# Editing a minibinder against a YbaB/EbfC family protein

The target is a YbaB/EbfC family nucleoid-associated protein from Microbacteriaceae.

Target sequence: MQLTGDEIEQMLAEARETHAQLAERAAEAEALTATATSKDRVLSATVDARGILTDLKITGQSWRELAPKELCSKIVDIVAQAQHDVQERGKQLFDGVGPDGLDPTAGMPSADEMTSMLQGLITQFGEETK

Starting binder: SLDDLIDEIKDLIKKKGLSISEANMKMIKYLLFFVDVFVQNKKIYGDPDEEYLKEFFDVYEKKVDSKDDEDKELLKEAIKLAKNYVNEVIESN

In silico complex, binder last:
Amino acid sequence: MQLTGDEIEQMLAEARETHAQLAERAAEAEALTATATSKDRVLSATVDARGILTDLKITGQSWRELAPKELCSKIVDIVAQAQHDVQERGKQLFDGVGPDGLDPTAGMPSADEMTSMLQGLITQFGEETK
Amino acid sequence: SLDDLIDEIKDLIKKKGLSISEANMKMIKYLLFFVDVFVQNKKIYGDPDEEYLKEFFDVYEKKVDSKDDEDKELLKEAIKLAKNYVNEVIESN
């Protein structure tokens, strides 16, 4: 079934609106930071949206009682936690953005997911490709 | 910009007499959306997975090539426009 000129213009306007939403949420995601703190609250790590470490703090003197390997392991753990946290918060900013409920989080879908989505369009709108 | 890509696709549809099926128009919307996601991810996170985007275009092209309808050539041209836009974004950095 062919669309009218007005329907085509409306669908293009919807694409522009989706772009505006995506760009707005991308700007918010680009500004994200996350901070993770160790259980004893003497270590904290802050990362930016890309997961790059931007701050690392040690509070008090209790770190001196740790072997160097133990201290480094705790730092690695809180950096990884902060990186996970910023990724999860970034994904949440894109909830509900996308045509037909497509999810822009975590980047591009897999080849199998894309194949399924494109096949679903063909099936839903009465066109089948073998 | 993505708005420029949308304008180019609008002009392409106009050249074909403003005639396209709903399914194929939705395929164009999905093409535009995933290209936009790629560009935004590059902006936020730096170098995106270019091999993944190549796989996306291959899957999309395969579906278009398997179609037997009057919009097939229009969709092929839309893919070209989208690829050109992506290449410009990649080269701008």

All structures and binding outcomes here come from computation, and none from experiment.

## 1. L2N, K29Q

In the starting binder, our first reference, L2 rests on target H19, while K29 touches target M11 and forms a salt bridge with E14. Predicted binding is about the same, so the reference stays. N2 still meets H19, and Q29 hydrogen-bonds to E14 and the M11 backbone, which may make up for the lost charge pair.

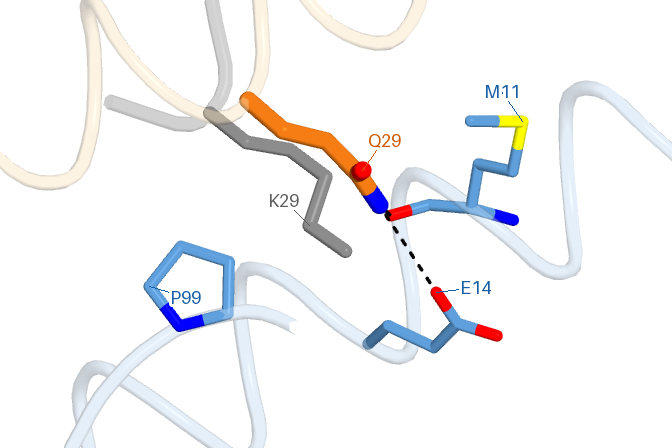
K29Q, with the old side chain in gray, the new one in orange, and target M11, E14 and P99 in blue. These views use one predicted model apiece and draw its polar contacts as dashes; the description keeps to bonds found in a majority of the models.

## 2. I6V, Y45R, K63F, E70W

Binder I6 lies against target A15 and R16, and K63 contacts target L118 and hydrogen-bonds to Q119. Y45 and E70 only graze the target. The modelled interface deteriorates, and the mutant is dropped.

V6 trades target A15 for L12, F63 gains I122 but loses Q119, and W70 reaches F125. Binder Y30 and F34 lose packing on target D100 and L102, perhaps outweighing the new aromatic contacts.

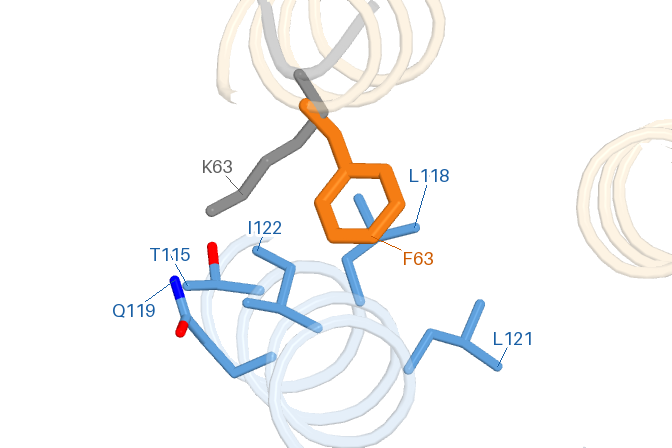
K63F beside target L118, Q119 and I122.

## 3. A23N, L32N, Y52M

Binder A23 sits on target F125, L32 brushes A15, and Y52 covers target M108 and P109 while hydrogen-bonding to the P109 backbone. Predicted binding is much weaker, so nothing is kept.

The binder shifts, leaving N23 and M52 without stable partners. Asparagine also favors helices less than alanine or leucine does, so both lost contacts and a less stable second helix could contribute.

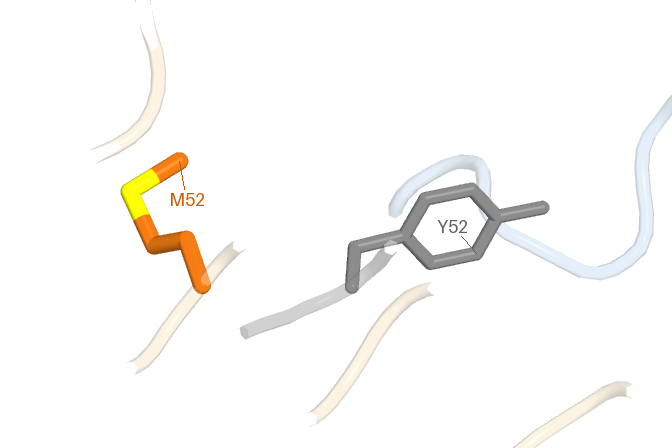
Y52M, with the old binder superimposed on the new pose.

## 4. D7Q, F33I, D36S, Y45L

Binder D7 pairs with target R16, and F33 nestles among target T18, G98, P99, L102 and P104. D36 hydrogen-bonds to target H19 and touches L22, while Y45 is peripheral. The modelled interface deteriorates sharply, and the reference stands.

Q7 loses the salt bridge, I33 keeps only T18 and P99, and S36 holds H19 but not L22. The smaller side chains probably underfill this central patch, though no edit is tested alone.

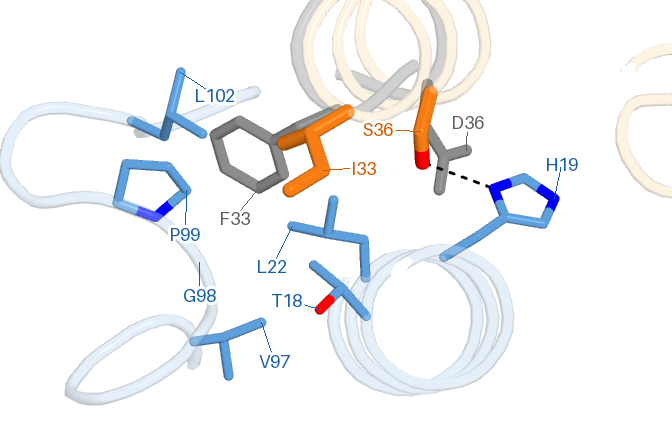
F33I and D36S near target T18, H19, L22 and P99.

## 5. L2F, M27I, K63E

Binder L2 contacts target H19, while M27 and K63 share target L118, with K63 also bonding to Q119. Predicted binding hardly moves, and the edits are set aside.

F2 stays on H19, I27 has no lasting contact, and E63 merely leans on Q119. The lysine's hydrogen bond therefore seems dispensable.

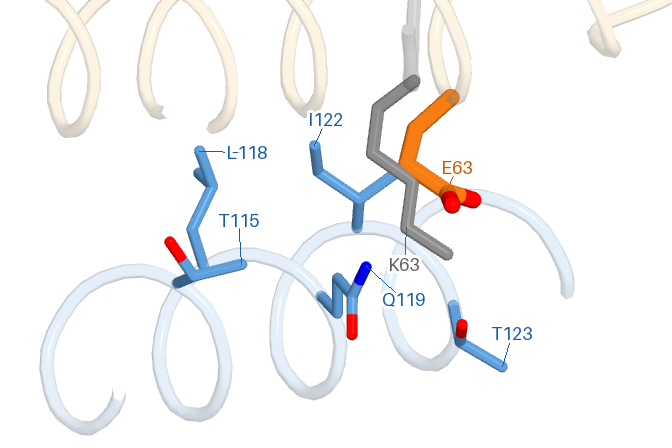
K63E with target T115, L118 and Q119.

## 6. L2I, D3Y, D36I, S66A

Binder L2 and D36 both meet target H19, D36 through a hydrogen bond. D3 skims target R16 and H19, and S66 has no regular partner. This mutant is discarded, with far weaker predicted binding.

I2, Y3 and I36 all pack around H19, but isoleucine cannot supply the hydrogen bond. Surrounding a histidine with bulk while removing its polar partner is a plausible cost. Binder Y30 also loses its bond to target D100.

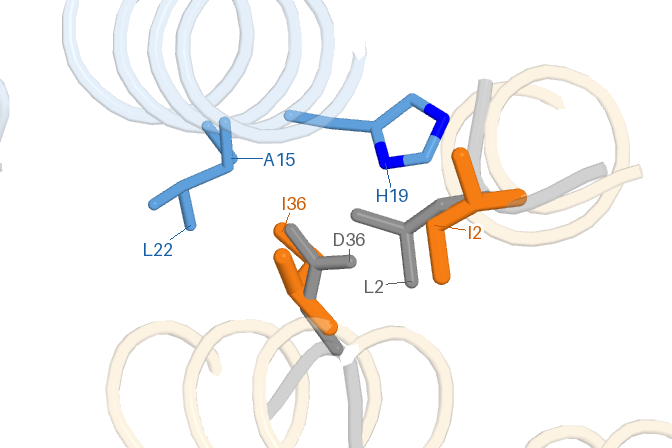
D36I and L2I by target A15, H19 and L22, with the old binder overlaid on the new pose.

## 7. S19T, Y30F

Binder S19 lightly touches target Q2 and I8. Y30 lies among target P99, D100, L102 and L121, hydrogen-bonding to D100. The modelled interface holds level, leaving the reference in place.

T19 bonds to Q2. Lacking the hydroxyl, F30 leaves D100 and settles against target L102, M117, L118 and L121, apparently exchanging a polar contact for comparable hydrophobic packing.

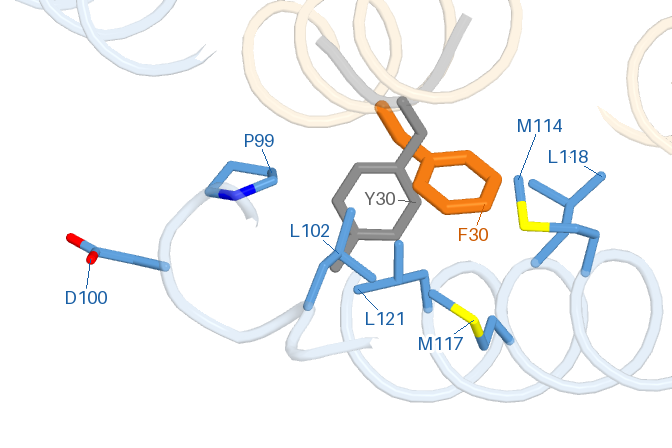
Y30F amid target D100, L102, M117 and L121.

## 8. Y30F, F33Y, I44N, E55F

Binder Y30 and F33 hold the target loop around P99, and E55 touches target A111. I44 rests on target A26, A29 and E30, with its backbone bonded to R50. Predicted binding is weaker, so these edits go no further.

F30 repacks as before, Y33 bonds to the target V97 backbone, and F55 stays on A111. N44 largely lets go of its patch, making it a reasonable suspect, since a polar amide is a poor match for alanine methyl groups.

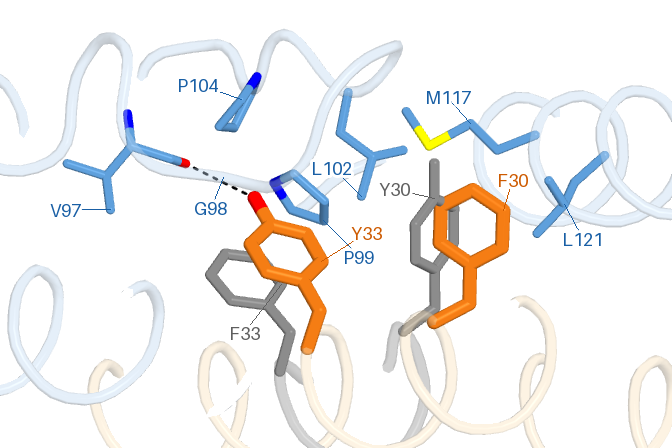
F33Y and Y30F against target V97, P99, L102 and M117.

## 9. I13R, A23R, K42E

Binder I13 contacts target I8, A23 contacts F125, and K42 just reaches R50. Predicted binding is essentially unchanged, as is the choice of reference.

R13 keeps I8, R23 spans target I122 and F125, and E42 has no persistent contact. Arginine's long aliphatic stem can probably stand in for a hydrophobic side chain at the first two sites.

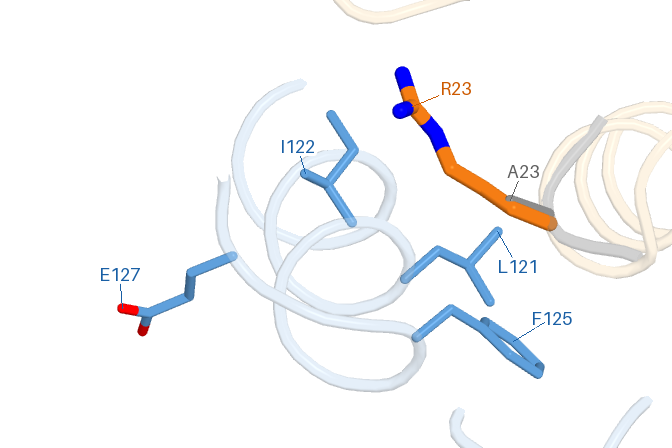
A23R next to target I122, F125 and E127.

## 10. K10E, S19K, S66K

Binder K10 forms a salt bridge with target E9 and lies on L12, whereas both serines make little or no contact. The modelled interface neither improves nor deteriorates appreciably, and the mutant is not adopted.

The pose shifts, and E10 keeps L12 while pairing with target R16. The charge reversal is likely tolerated because this target helix offers partners of both signs.

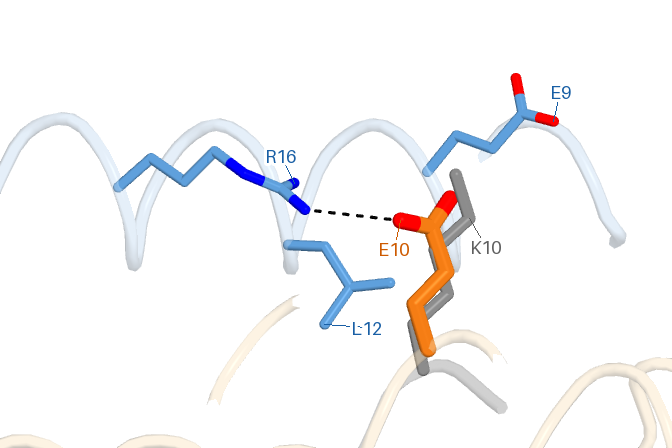
K10E alongside target E9, L12 and R16.

## 11. N41D, E70S

Binder N41 has no consistent partner, and E70 only brushes target Q2. Predicted binding stays similar, so the reference carries on. D41 and S70 are just as uninvolved, which probably explains the flat result.

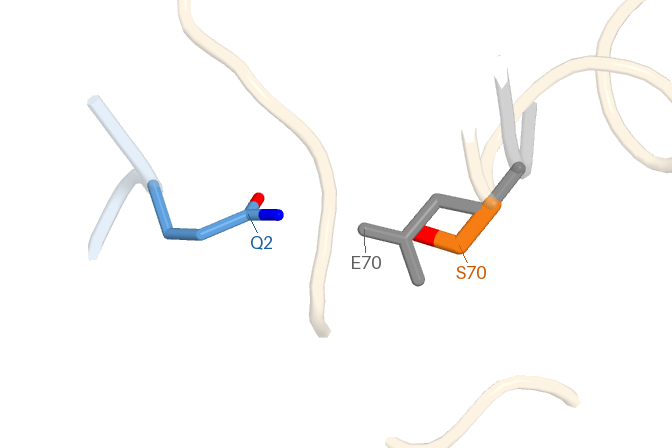
E70S near target Q2.

## 12. K29Q, F56N, K63I

Binder K29 engages target M11 and E14, F56 covers M108 and M114, and K63 meets L118 and Q119. The modelled interface improves, and this mutant becomes the reference.

Q29 bonds as in mutant 1, N56 retains M114, and I63 fits against target T115 and L118. Binder Y30 gains target M114 and L118 but loses its D100 bond. Since K29Q brings no evident gain in mutant 1, the other edits are likelier contributors. A compact hydrophobe at 63 may suit this helix face better than lysine.

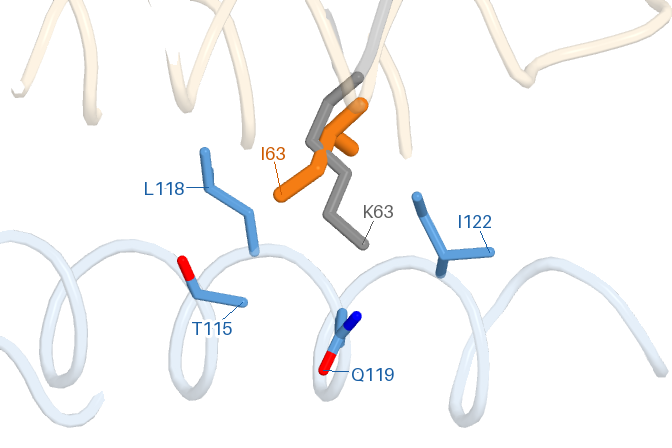
K63I facing target T115, L118, Q119 and I122.

## 13. Q40L, Y52K

Binder Q40 touches target L22 and A26, and Y52 lies over target M108 and P109, bonded to the latter's backbone. Predicted binding is stronger, and both edits join the reference.

L40 keeps the glutamine's partners and adds target F94, while K52 retains only M108. Matching leucine to a wholly nonpolar patch is the likeliest benefit, although the edits are not separated. Evidently the design can do without tyrosine at 52.

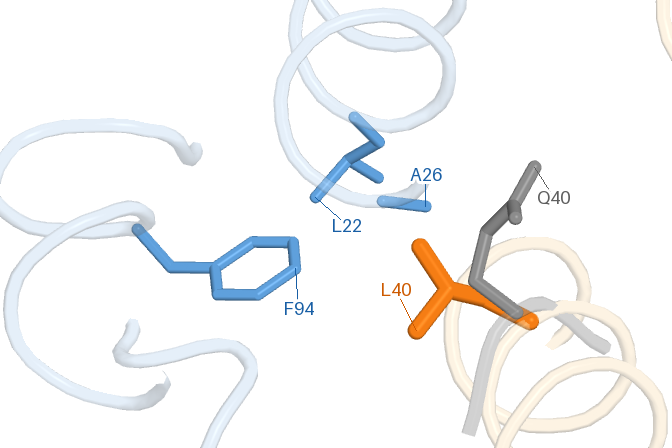
Q40L among target L22, A26 and F94.

## 14. D7E, M25V, F33Y, D71V

Binder D7 pairs with target R16, and M25 contacts target L3, M11 and L12. F33 bridges target T18, L22 and the P99 loop, while D71 grazes Q2. With no clear change in predicted binding, the reference is retained.

E7 preserves the salt bridge, V25 loses L12, Y33 loses target T18 and P104, and V71 is disengaged. Enough of the original chemistry seems to survive, including the ring at 33.

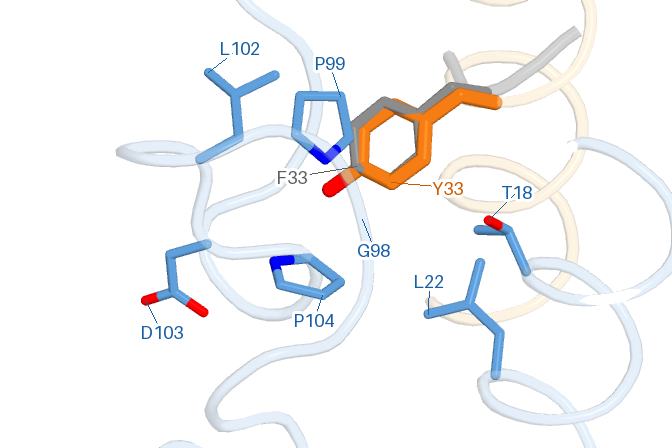
F33Y with target T18, L22, P99 and L102.

## 15. K10F, K26M, I63L, E70H

Binder K10 and K26 form salt bridges with target E9 and D100, respectively. I63 rests on target T115 and L118, and E70 now bonds to Q2. The modelled interface comes out about even, and none of this is carried forward.

Those polar links disappear, but F10 packs against target E9 and L12, M26 keeps M11, L121 and F125, and L63 meets L118 and I122. The lysines may matter more for packing than for charge.

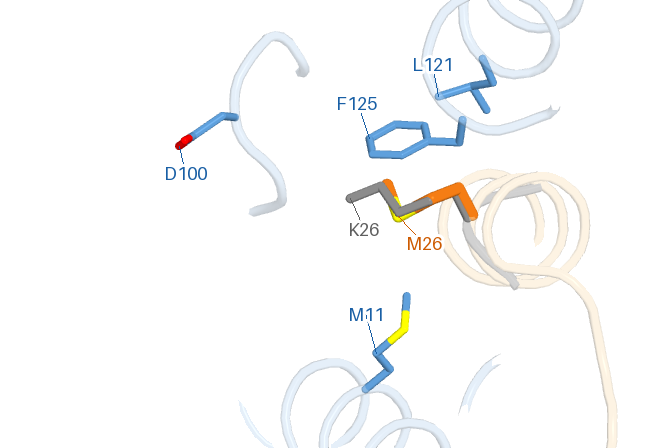
K26M between target M11, D100, L121 and F125.

## 16. E22K, M27I, I44V, D47H

Binder E22 touches target L3 and F125 and shares a backbone hydrogen bond with M1. M27 contacts target L118 and I122, I44 contacts A26, E30 and R50, and D47 has no firm partner. Stronger predicted binding makes this the new reference.

K22 and I27 keep the same packing partners, though the M1 bond goes. V44 adds target A29, and H47 stays unengaged. These small differences do not really explain the gain.

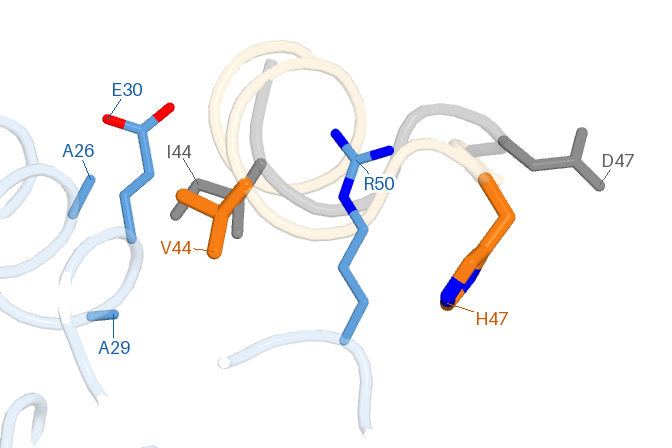
I44V and D47H, with target A26, A29, E30 and R50.

## 17. I13E, Y30W

Binder I13 leans on target I8, while Y30 bonds to target D100 and contacts P99, L102, M117 and L121. Predicted binding is comparable, and the reference remains.

Both replacements keep those partners. Tryptophan, like tyrosine, combines an aromatic surface with a hydrogen-bond donor, which likely lets it do the same job.

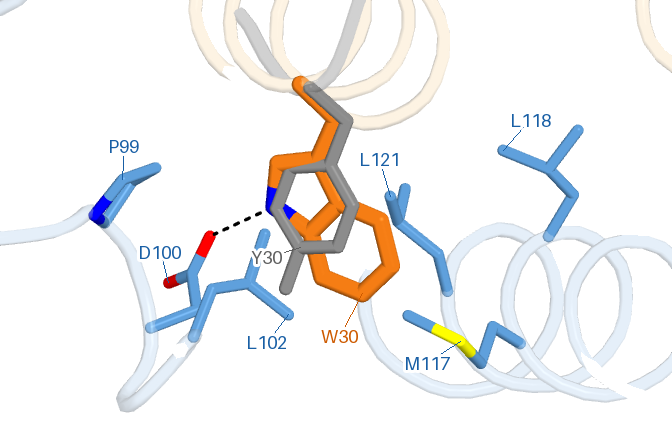
Y30W surrounded by target P99, D100, L102 and L121.

## What this target wants from a binder

The best design overall is mutant 16, with a confidently modelled interface and much stronger predicted binding than the start. It carries E22K, M27I, K29Q, Q40L, I44V, D47H, Y52K, F56N and K63I.

Final sequence: SLDDLIDEIKDLIKKKGLSISKANMKIIQYLLFFVDVFVLNKKVYGHPDEEKLKENFDVYEKIVDSKDDEDKELLKEAIKLAKNYVNEVIESN

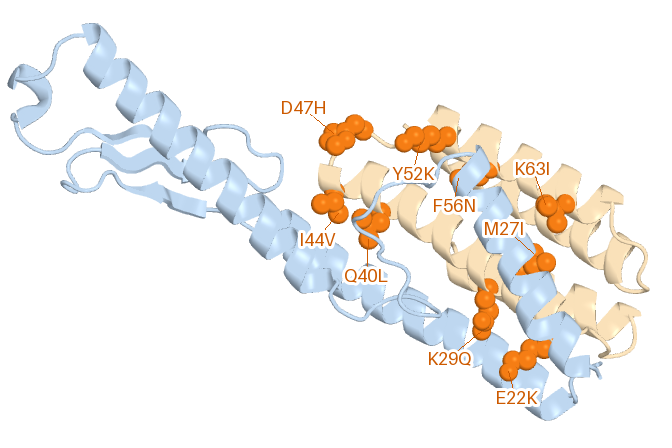
The final complex, with the target in pale blue, the binder in pale orange, and side chains that differ from the start as orange spheres.

The predictions favor a largely hydrophobic face on the binder's second helix. Aromatics at 30, 33 and 34 cover the target loop from G98 to P109, with F, Y or W tolerated at 30. Leucine at 40 suits target L22, A26 and F94, and valine or isoleucine at 44 suits the patch around A29. On the third helix, binder V59, Y60 and an aliphatic residue at 63 extend the packing over target M114, T115 and L118.

The favored polar contacts are binder D36 with target H19, an acid at 7 with R16, and glutamine or lysine at 29 with E14. Binder positions 10 and 13 accept varied chemistry.

The predictions argue against losing the ring at 33, replacing D36 with serine or isoleucine, and placing asparagine at 23, 32 or 44. Both mutants that replace binder Y45 also fare worse, despite its marginal contacts. Each warning comes from edits made together, so it marks a suspect rather than a proven cause.